# Shaping an antibody Fv against a glutathione S-transferase family protein

The target is a glutathione S-transferase family protein from Alphaproteobacteria.

Target sequence: MAADIRLIAVPTSPFAARVKIQAYEKGLDLEITDPPGGFGSEQLYALNPFGKIPILMIGDQALVESSAIQEYLEDIHPTPSLRGRDALETARIRAFIRAVDLYLFPLLFTLRGMGASADASARAAVIKDLKQVVARLAELCGDKGYVCGEQLSLADCALAPAYFYTKLFLTAQGAQNPFADHKVFCDWWEKAGGEKSVMRGFDELREAVARKA

Starting Fv, numbered sequentially along each chain: VH: DVQLQESGPSLVKPSQTLSLTCSVTGDTSKAKALSWIRKFPGNRLEYMGFVLTDTDKFYNPSLKSRISITRDTSKNQYYLDLNSVTTEDTATYYCANYMQVYWGQGTLVTVSA VL: DIVLTQSPATLSVTPGNSVSLSCRASQSSKIVIHWYQQKSHESPRLLIKYDDILQSGIPSRFSGSGSGTDFTLSINSVETEDFGMYFCQQRGLDPFTFGGGTKLEIK

Structure prediction before any mutation:
């Protein structure tokens, strides 16, 4: 029997969303529960010393970090695989996820944190940097409608919520969706973005953002 | 528990603007992303569009020059404006949340001279 | 626009029997089917989302299946409360479109 597992998450979390999309693709009915005691609580810090979500509960054990959670889910539910066809393709999948997390999300969080009173010049500089990161990610993205290879992978699961929030935050500022400037991401939107699991992930993020607004 | 309710005129003359309001009560968080759907005589359903945020909206291309969907989040009200109506716009108009789990009861609007 | 063809237009069934309702899409890519029930004098009710996921609160006698262009709503052991109209909707391509409906009625 597989371990009794559940995901501690909130509906707006892009890192929870990548795990949810993976679960949908695998046909897993992953139980989702709220952070115990809320953000900043002693109960949450007892599960993750950094106080962040998502957290995968495996019985009483907590596994932190969305990429590690995803690798664990691949190991215990290997079919369908969201890894590459070989070691190199799998490594490229993981490298893309790292690039999104290291270079794109920090700028998205900076832009989110600026608020309406932030200096317009500072906001424009962050948006410029975001566009540059998207261009560099386009150089890593495959040309067959998926980030890597010809089928949905963990990299597509990571890109989907990043794509969603990049588009949302930039269009709210009157800027264009920077992914639309790159053919590989237009093709990605048409193909990987058309996968049932990804479409569900987008719908859930849209609804979550609307509820929070 | 959330309730959605459409309101507006039941009769509109051709060439006028059809204006409807969807009022959301109860747990309003469940319907902040809102769609309009209409049902023609003969049971044909048409998805008209949605509003999620001020910048995230969709209008059915068949209606795009005539339709506007807006919101007032302070009142939990959502608005449909359909310009230049004809008798072919006679239908029952529904509001529903984006995922179409919660629906209003519908309001029949007749367009006739 | 994506055309959804529902068949049959009317399906007569004795309570207790099982039925299948068909929805065929005009193309196979980017198609996700949701299913709705609409009884007389009621608003539509979501039954199935994303082809085969049962909506919360819907009885387990309802199920969805299919892929590509051919999708099916199944009702095991029809109950008297199940009679009414059934619509499929695609939500994969703009604009979202509905099928013409199947009326489920008592035989």
């Amino acid at each position: 029997m597989a371990a009794d597992i559940r995901l501690i998450a909130v509906p707006t979390s892009p890192f929870a969303a990548r795990v949810k999309i993976q679960a949908y693709e695998k046909g897993l009915d992953l139980e989702i529960t709220d952070p115990p005691g809320g953000f900043g609580s002693e109960q949450l810090y007892a599960l993750n010393p950094f106080g962040k979500i998502p957290i995968l509960m495996i019985g009483d054990q907590a596994l932190v970090e969305s990429s590690a959670i995803q690798e664990y889910l691949e190991d215990i539910h290997p079919t369908p695989s969201l890894r590459g066809r070989d070691a190199l393709e799998t490594a490229r999948i993981r490298a893309f996820i790292r690039a999104v997390d290291l270079y794109l999300f920090p700028l998205l969080f900076t832009l989110r944190g600026m608020g309406a009173s932030a200096d317009a010049s500072a906001r424009a500089a962050v948006i410029k940097d975001l566009k540059q990161v998207v261009a560099r990610l386009a150089e890593l993205c495959g040309d067959k409608g998926y980030v890597c290879g010809e089928q949905l992978s963990l990299a597509d699961c990571a890109l989907a919520p990043a794509y969603f929030y990049t588009k949302l935050f930039l269009t709210a500022q009157g800027a264009q969706n920077p992914f639309a400037d790159h053919k590989v991401f237009c093709d990605w939107w048409e193909k990987a973005g058309g996968e049932k699991s990804v479409m569900r992930g987008f719908d859930e993020l849209r609804e979550a953002v609307a509820r929070k607004a | 528990d959330v309730q959605l309710q459409e309101s507006g005129p039941s009769l509109v003359k051709p060439s006028q603007t059809l204006s409807l309001t969807c009022s959301v009560t109860g747990d309003t968080s469940k319907a902040k992303a809102l769609s309009w759907i209409r049902k023609f005589p003969g049971n044909r359903l048409e998805y008209m569009g949605f509003v999620l945020t001020d910048t995230d909206k969709f209008y059915n291309p068949s209606l795009k020059s005539r339709i506007s969907i807006t919101r007032d989040t302070s009142k939990n009200q959502y608005y449909l404006d359909l310009n230049s109506v004809t008798t072919e716009d006679t239908a029952t108009y529904y509001c529903a949340n984006y995922m179409q789990v919660y629906w209003g009861q519908g309001t029949l609007v007749t367009v006739s001279a | 626009d994506i055309v959804l063809t529902q068949s049959p237009a009317t399906l007569s069934v004795t309570p207790g029997n099982s039925v299948s309702l068909s929805c065929r899409a005009s193309q196979s890519s980017k198609i996700v089917i949701h299913w709705y029930q609409q009884k007389s004098h009621e608003s539509p009710r979501l039954l199935i989302k994303y082809d085969d996921i049962l909506q919360s609160g819907i009885p387990s006698r309802f199920s969805g299946s299919g892929s590509g262009t051919d999708f099916t709503l199944s009702i095991n052991s029809v109950e008297t409360e199940d009679f009414g109209m059934y619509f499929c909707q695609q939500r994969g391509l703009d604009p979202f479109t509905f099928g013409g409906g199947t009326k489920l009625e008592i035989k």

All structures here are computed, and every verdict on binding is a prediction drawn from a modeled interface, not a measurement.

## The loops facing target residues Asp203 to Arg211

The mutant H:S29I + H:T55V + H:D56E ranks higher than the starting design and becomes the parent, the best design so far. (H: and L: mark the antibody's heavy and light chains; unprefixed residues are the target's.) In CDR-H1, H:Ser29 makes a backbone hydrogen bond with Arg211, whereas H:Ile29 rests against that arginine, whose aliphatic stem suits a nonpolar neighbor. In CDR-H2, H:Val55 grazes Ala172 instead of Thr171, and H:Glu56 gives up the aspartate's salt bridge to Arg206 for a faint contact with Leu168. Elsewhere, H:Ala33 and H:Asn97 engage Glu207, and H:Tyr98 settles against Arg206. Better packing may outweigh the lost ion pair, but no single change can take the credit.

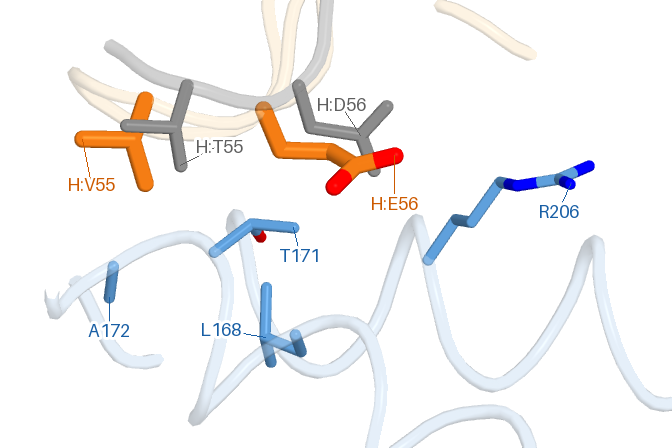
H:D56E and H:T55V near Leu168, Thr171, Ala172 and Arg206, with old side chains in gray, new ones in orange and target residues in blue. Here and below, any dashes link polar atoms that lie close in one sampled model; the text goes by what most predictions agree on, which may be fewer bonds.

L:R91S, in CDR-L3, ranks level with the parent and is not kept. The arginine only brushes Asp203, the serine only brushes Met199, and H:Ala33 loses contact with Glu207. Although its charge complements Asp203, the arginine seems to contribute little here.

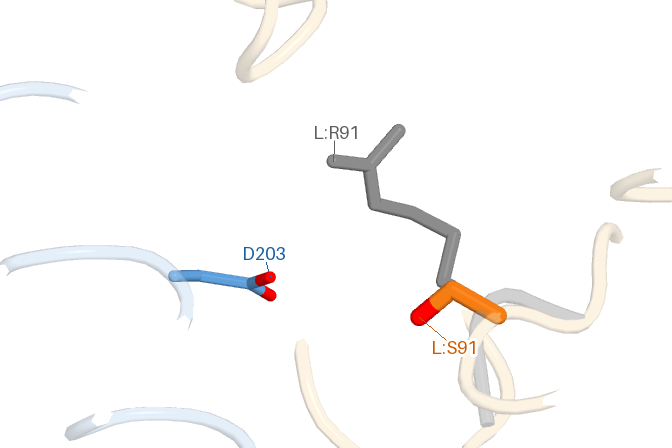
L:R91S beside Asp203.

With H:K30Y + H:Y98N, the design ranks far lower, and the parent stands. H:Tyr30 lies against Arg211, which the lysine hardly reached. In CDR-H3, however, H:Tyr98 had both hydrogen bonds and close packing with Asp203 and Arg206, and the shorter asparagine merely skims them. The H:Ile29 contact with Arg211 also goes, as do those of H:Ala33 and H:Asn97 with Glu207. Losing the tyrosine is the likelier cause, though this pair cannot establish it.

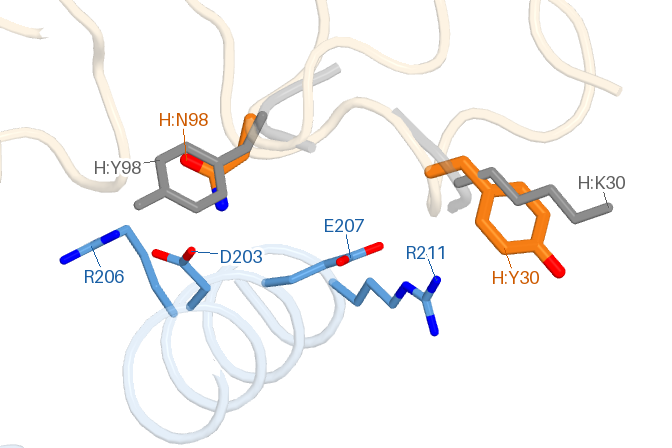
H:Y98N and H:K30Y with Asp203, Arg206, Glu207 and Arg211.

## CDR-H1 and CDR-L1

H:T28V + L:I31V ranks higher, and both changes are carried forward. Neither H:Thr28 nor its replacement has a steady target contact, and L:Val31 is as marginal against Met199 as the isoleucine was. The differences appear elsewhere: H:Phe50 now meets Arg206 and H:Met99 meets Glu204 and Glu207, while H:Asn97 loses its hydrogen bond to Glu207. The changed residues' own contacts do not explain the gain, which may reflect a shift in how the loops sit.

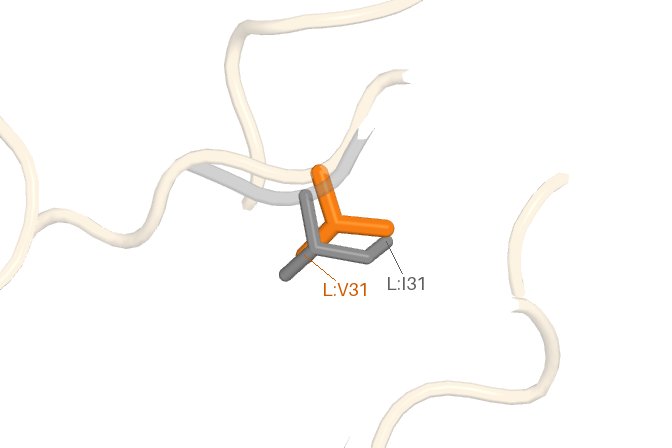
L:I31V, with no target residue close enough to be drawn.

L:K30W leaves the ranking essentially unchanged, so the lysine stays. L:Lys30 hydrogen-bonds to the backbone of Trp189 and Gly193 and lies along Trp189 and Gly194. The tryptophan covers a wider patch, taking in Glu190 and Met199, and bonds to the Glu190 backbone. H:Asn97 regains Glu207 and L:Asp51 pairs with Lys196, but packing is lost at H:Phe50, H:Met99 and L:Tyr50. These gains and losses may simply cancel.

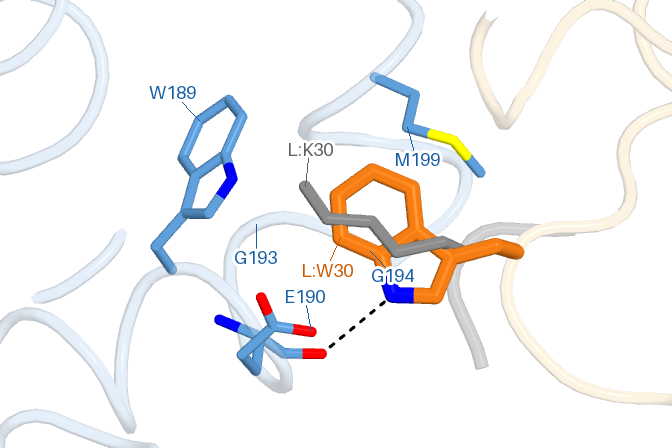
L:K30W against Trp189, Glu190, Gly193, Gly194 and Met199.

## Around target residues Arg206 and Asp203

The single change H:L52V ranks higher and gives a new parent. Leucine and valine both sit against Arg206 and Ala210, but with valine present, H:Glu56 forms a salt bridge to Arg206. The smaller side chain plausibly leaves room for that pairing. The gain comes despite the loss of contacts from H:Lys32 to the Ala213 backbone, H:Met99 to Glu204 and L:Lys30 to Trp189.

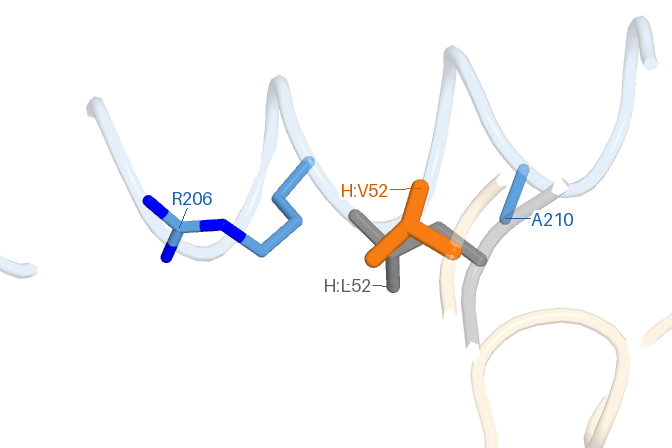
H:L52V beside Arg206 and Ala210.

H:Y98L ranks lower and is dropped. Leucine still leans on Arg206, but it has no hydroxyl, so the hydrogen bonds to Asp203 and Arg206 vanish along with the packing against Asp203. Nonpolar bulk alone appears to be an incomplete answer to this charged pair.

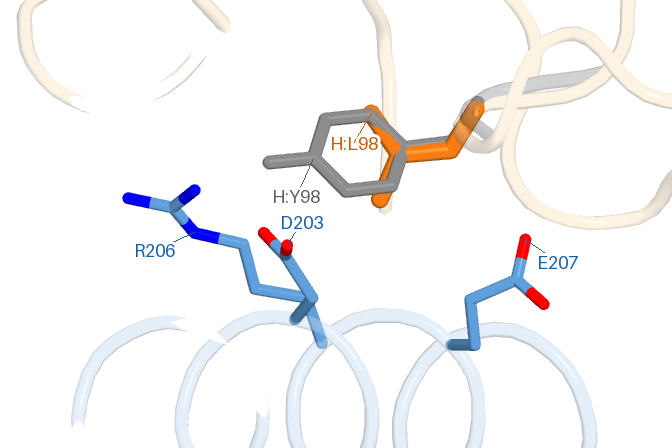
H:Y98L with Asp203, Arg206 and Glu207.

The triple mutant H:F50L + L:Y50E + L:I53F ranks far below the parent. H:Leu50 retains only a trace of the phenylalanine's contact with Arg206, and L:Phe53 loses the isoleucine's slight hold on Arg200. In CDR-L2, L:Tyr50 lay against Lys196 and Arg200 and hydrogen-bonded to Asp203. The glutamate gains a salt bridge to Arg200 and a backbone hydrogen bond with Lys196, but it puts a negative charge beside Asp203. Among other shifts, H:Tyr98 loses its hydrogen bond to Arg206. Repulsion and lost aromatic packing may both contribute.

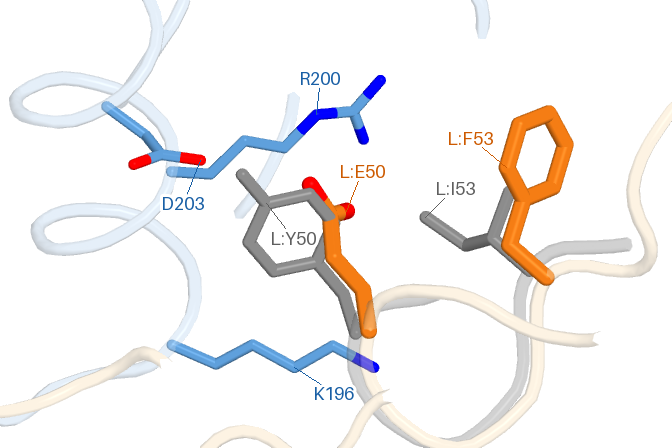
L:Y50E and L:I53F near Lys196, Arg200 and Asp203.

On its own, L:Y50I also ranks far lower. Isoleucine keeps contact with Lys196 and Arg200 but cannot hydrogen-bond to Asp203, and L:Val32 comes away from Lys196. A new salt bridge from L:Arg91 to Asp203 does not rescue the mutant. The tyrosine evidently matters, probably through both its flat ring and its hydroxyl.

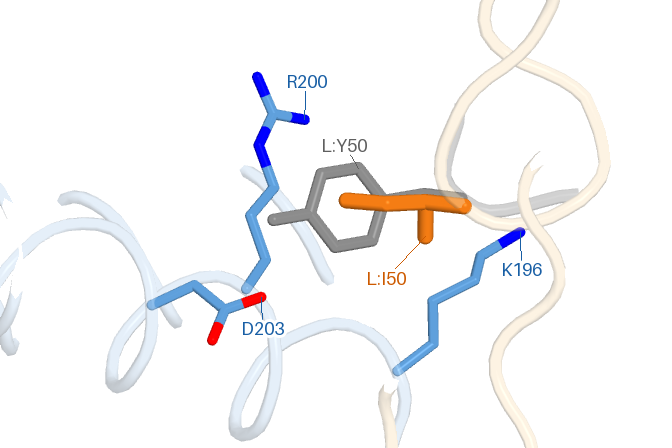
L:Y50I with Lys196, Arg200 and Asp203.

H:Y98S + L:I53V falls far lower in the ranking. H:Ser98 hydrogen-bonds to Glu207 but abandons Asp203 and Arg206, and the H:Glu56 salt bridge to Arg206 breaks. L:Val53 sits more firmly against Arg200 than the isoleucine did, yet any benefit seems small beside those losses.

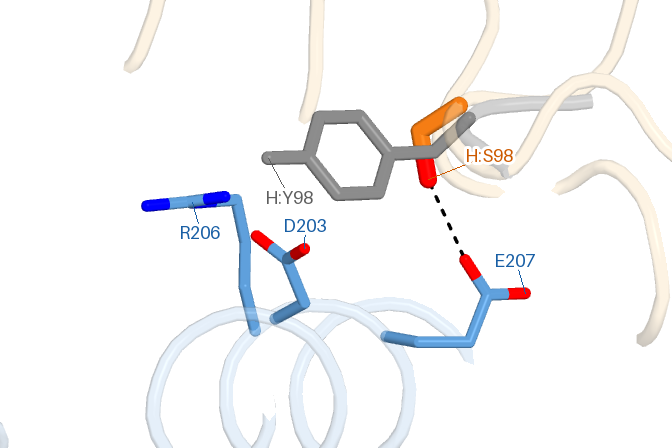
H:Y98S near Asp203, Arg206 and Glu207.

Combining H:V52L + H:Y98L + L:D52A yields a mutant that ranks much lower than the parent. H:Leu52 touches Arg206 and Ala210 as valine does, but the H:Glu56 salt bridge disappears, consistent with the earlier comparison of these side chains. H:Leu98 again keeps only its packing with Arg206, and H:Met99 leaves Glu207. L:Ala52 gives up the aspartate's salt bridge to Lys196. Each heavy-chain substitution is already disfavored in a single comparison, so the cost of the alanine remains uncertain.

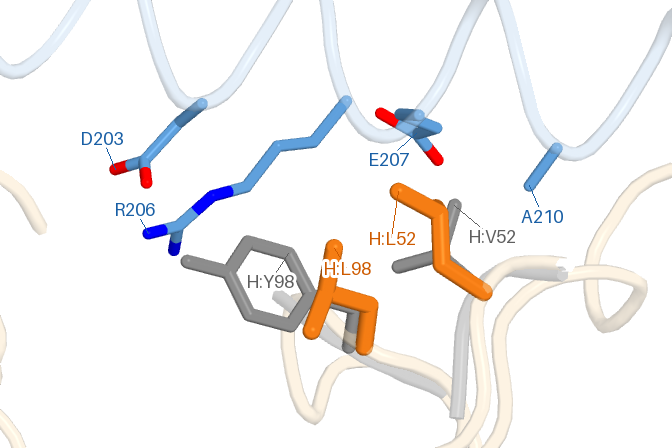
H:Y98L and H:V52L with Asp203, Arg206, Glu207 and Ala210.

H:Y98S alone ranks far lower. As before, serine turns to Glu207, the tyrosine's contacts with Asp203 and Arg206 are lost, and H:Glu56 releases Arg206. This change is therefore enough for a large drop without L:I53V. Leucine costs less here, which suggests that bulk against Arg206 does part of the job and that a hydroxyl needs the ring's reach to do the rest.

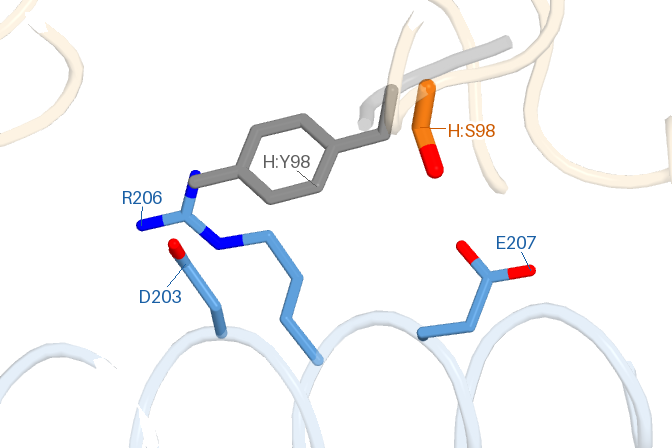
H:Y98S with Asp203, Arg206 and Glu207.

## The light chain around target residue Lys196

For L:Y50D + L:G92A, the ranking is far lower than the parent's. The short aspartate makes a backbone hydrogen bond with Lys196 but reproduces neither the tyrosine's packing nor its bond to Asp203. L:Ala92, like the glycine, scarcely reaches Met199. L:Lys30 moves from Trp189 and Glu190 to a salt bridge with Glu195. Given the isoleucine result, removing the tyrosine is the probable cause.

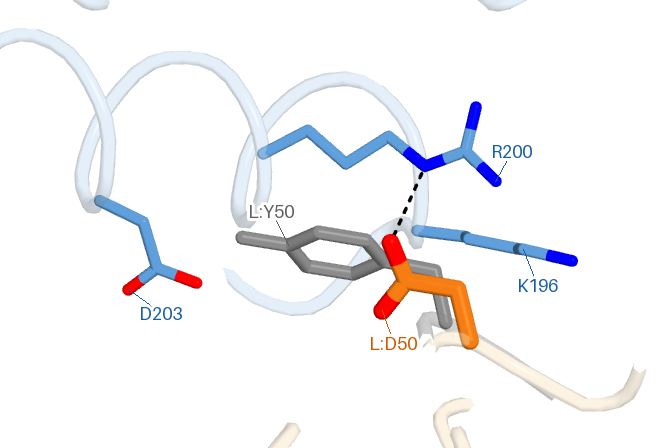
L:Y50D near Lys196, Arg200 and Asp203.

L:K30V + L:D51R ranks lower, leaving the parent in place. Valine makes no steady target contact, whereas the lysine reached Glu190, Gly194 and the Trp189 backbone. L:Arg51 replaces a salt bridge to Lys196 with a like charge nearby. Either loss could account for the drop.

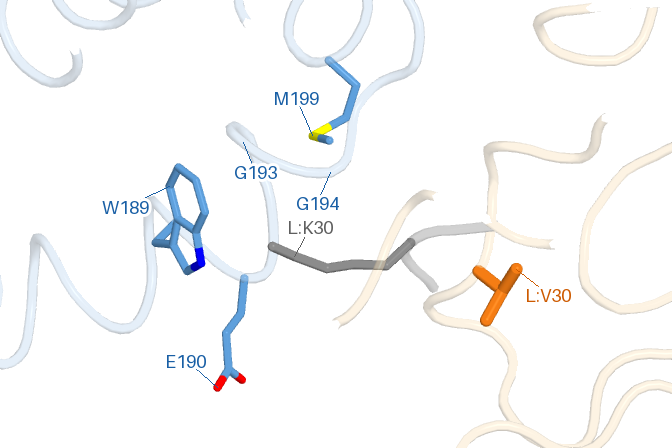
L:K30V with Trp189, Glu190, Gly193, Gly194 and Met199.

## What the target asks of a binder

The best design carries H:T28V + H:S29I + H:L52V + H:T55V + H:D56E + L:I31V. It ranks far higher than the starting Fv, and its interface is predicted with confidence.

Final sequence: VH: DVQLQESGPSLVKPSQTLSLTCSVTGDVIKAKALSWIRKFPGNRLEYMGFVVTDVEKFYNPSLKSRISITRDTSKNQYYLDLNSVTTEDTATYYCANYMQVYWGQGTLVTVSA VL: DIVLTQSPATLSVTPGNSVSLSCRASQSSKVVIHWYQQKSHESPRLLIKYDDILQSGIPSRFSGSGSGTDFTLSINSVETEDFGMYFCQQRGLDPFTFGGGTKLEIK

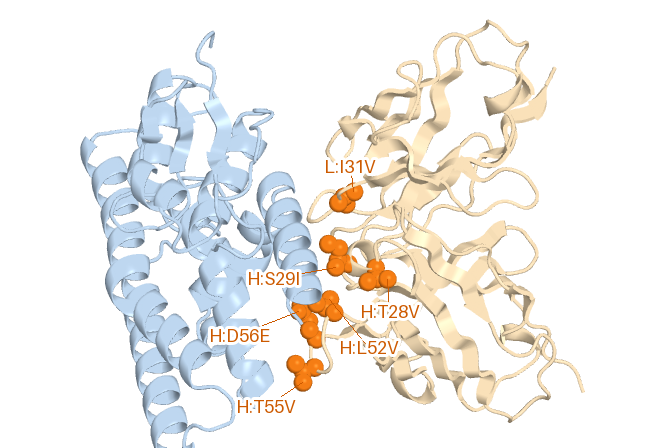
The final complex, with the target in pale blue, the binder in pale orange and side chains that differ from the start as orange spheres.

The predictions favor tyrosines at the center of this charged, helical surface. H:Tyr98 spans Asp203 and Arg206, while L:Tyr50 covers Lys196 and Arg200 and bonds to Asp203. Every mutant lacking either ranks lower, whether the replacement is nonpolar, polar or acidic.

Around Arg206, they favor a compact H:Val52 over leucine, accompanied by H:Phe50 and an acidic partner in H:Glu56. H:Met99 against Asp203 and Glu207, H:Ile29 against Arg211 and H:Val55 against Ala172 add nonpolar packing, though none is tested alone. On the light-chain side, the favored design meets Lys196 with L:Asp51 and L:Asp52 and reaches the Trp189 to Gly194 patch with L:Lys30, where tryptophan does about as well.

The models argue most strongly against giving up either tyrosine, even when a new salt bridge or hydrogen bond appears in exchange. More tentatively, they disfavor a short side chain in place of L:Lys30, a positive charge beside Lys196 and a negative one beside Asp203.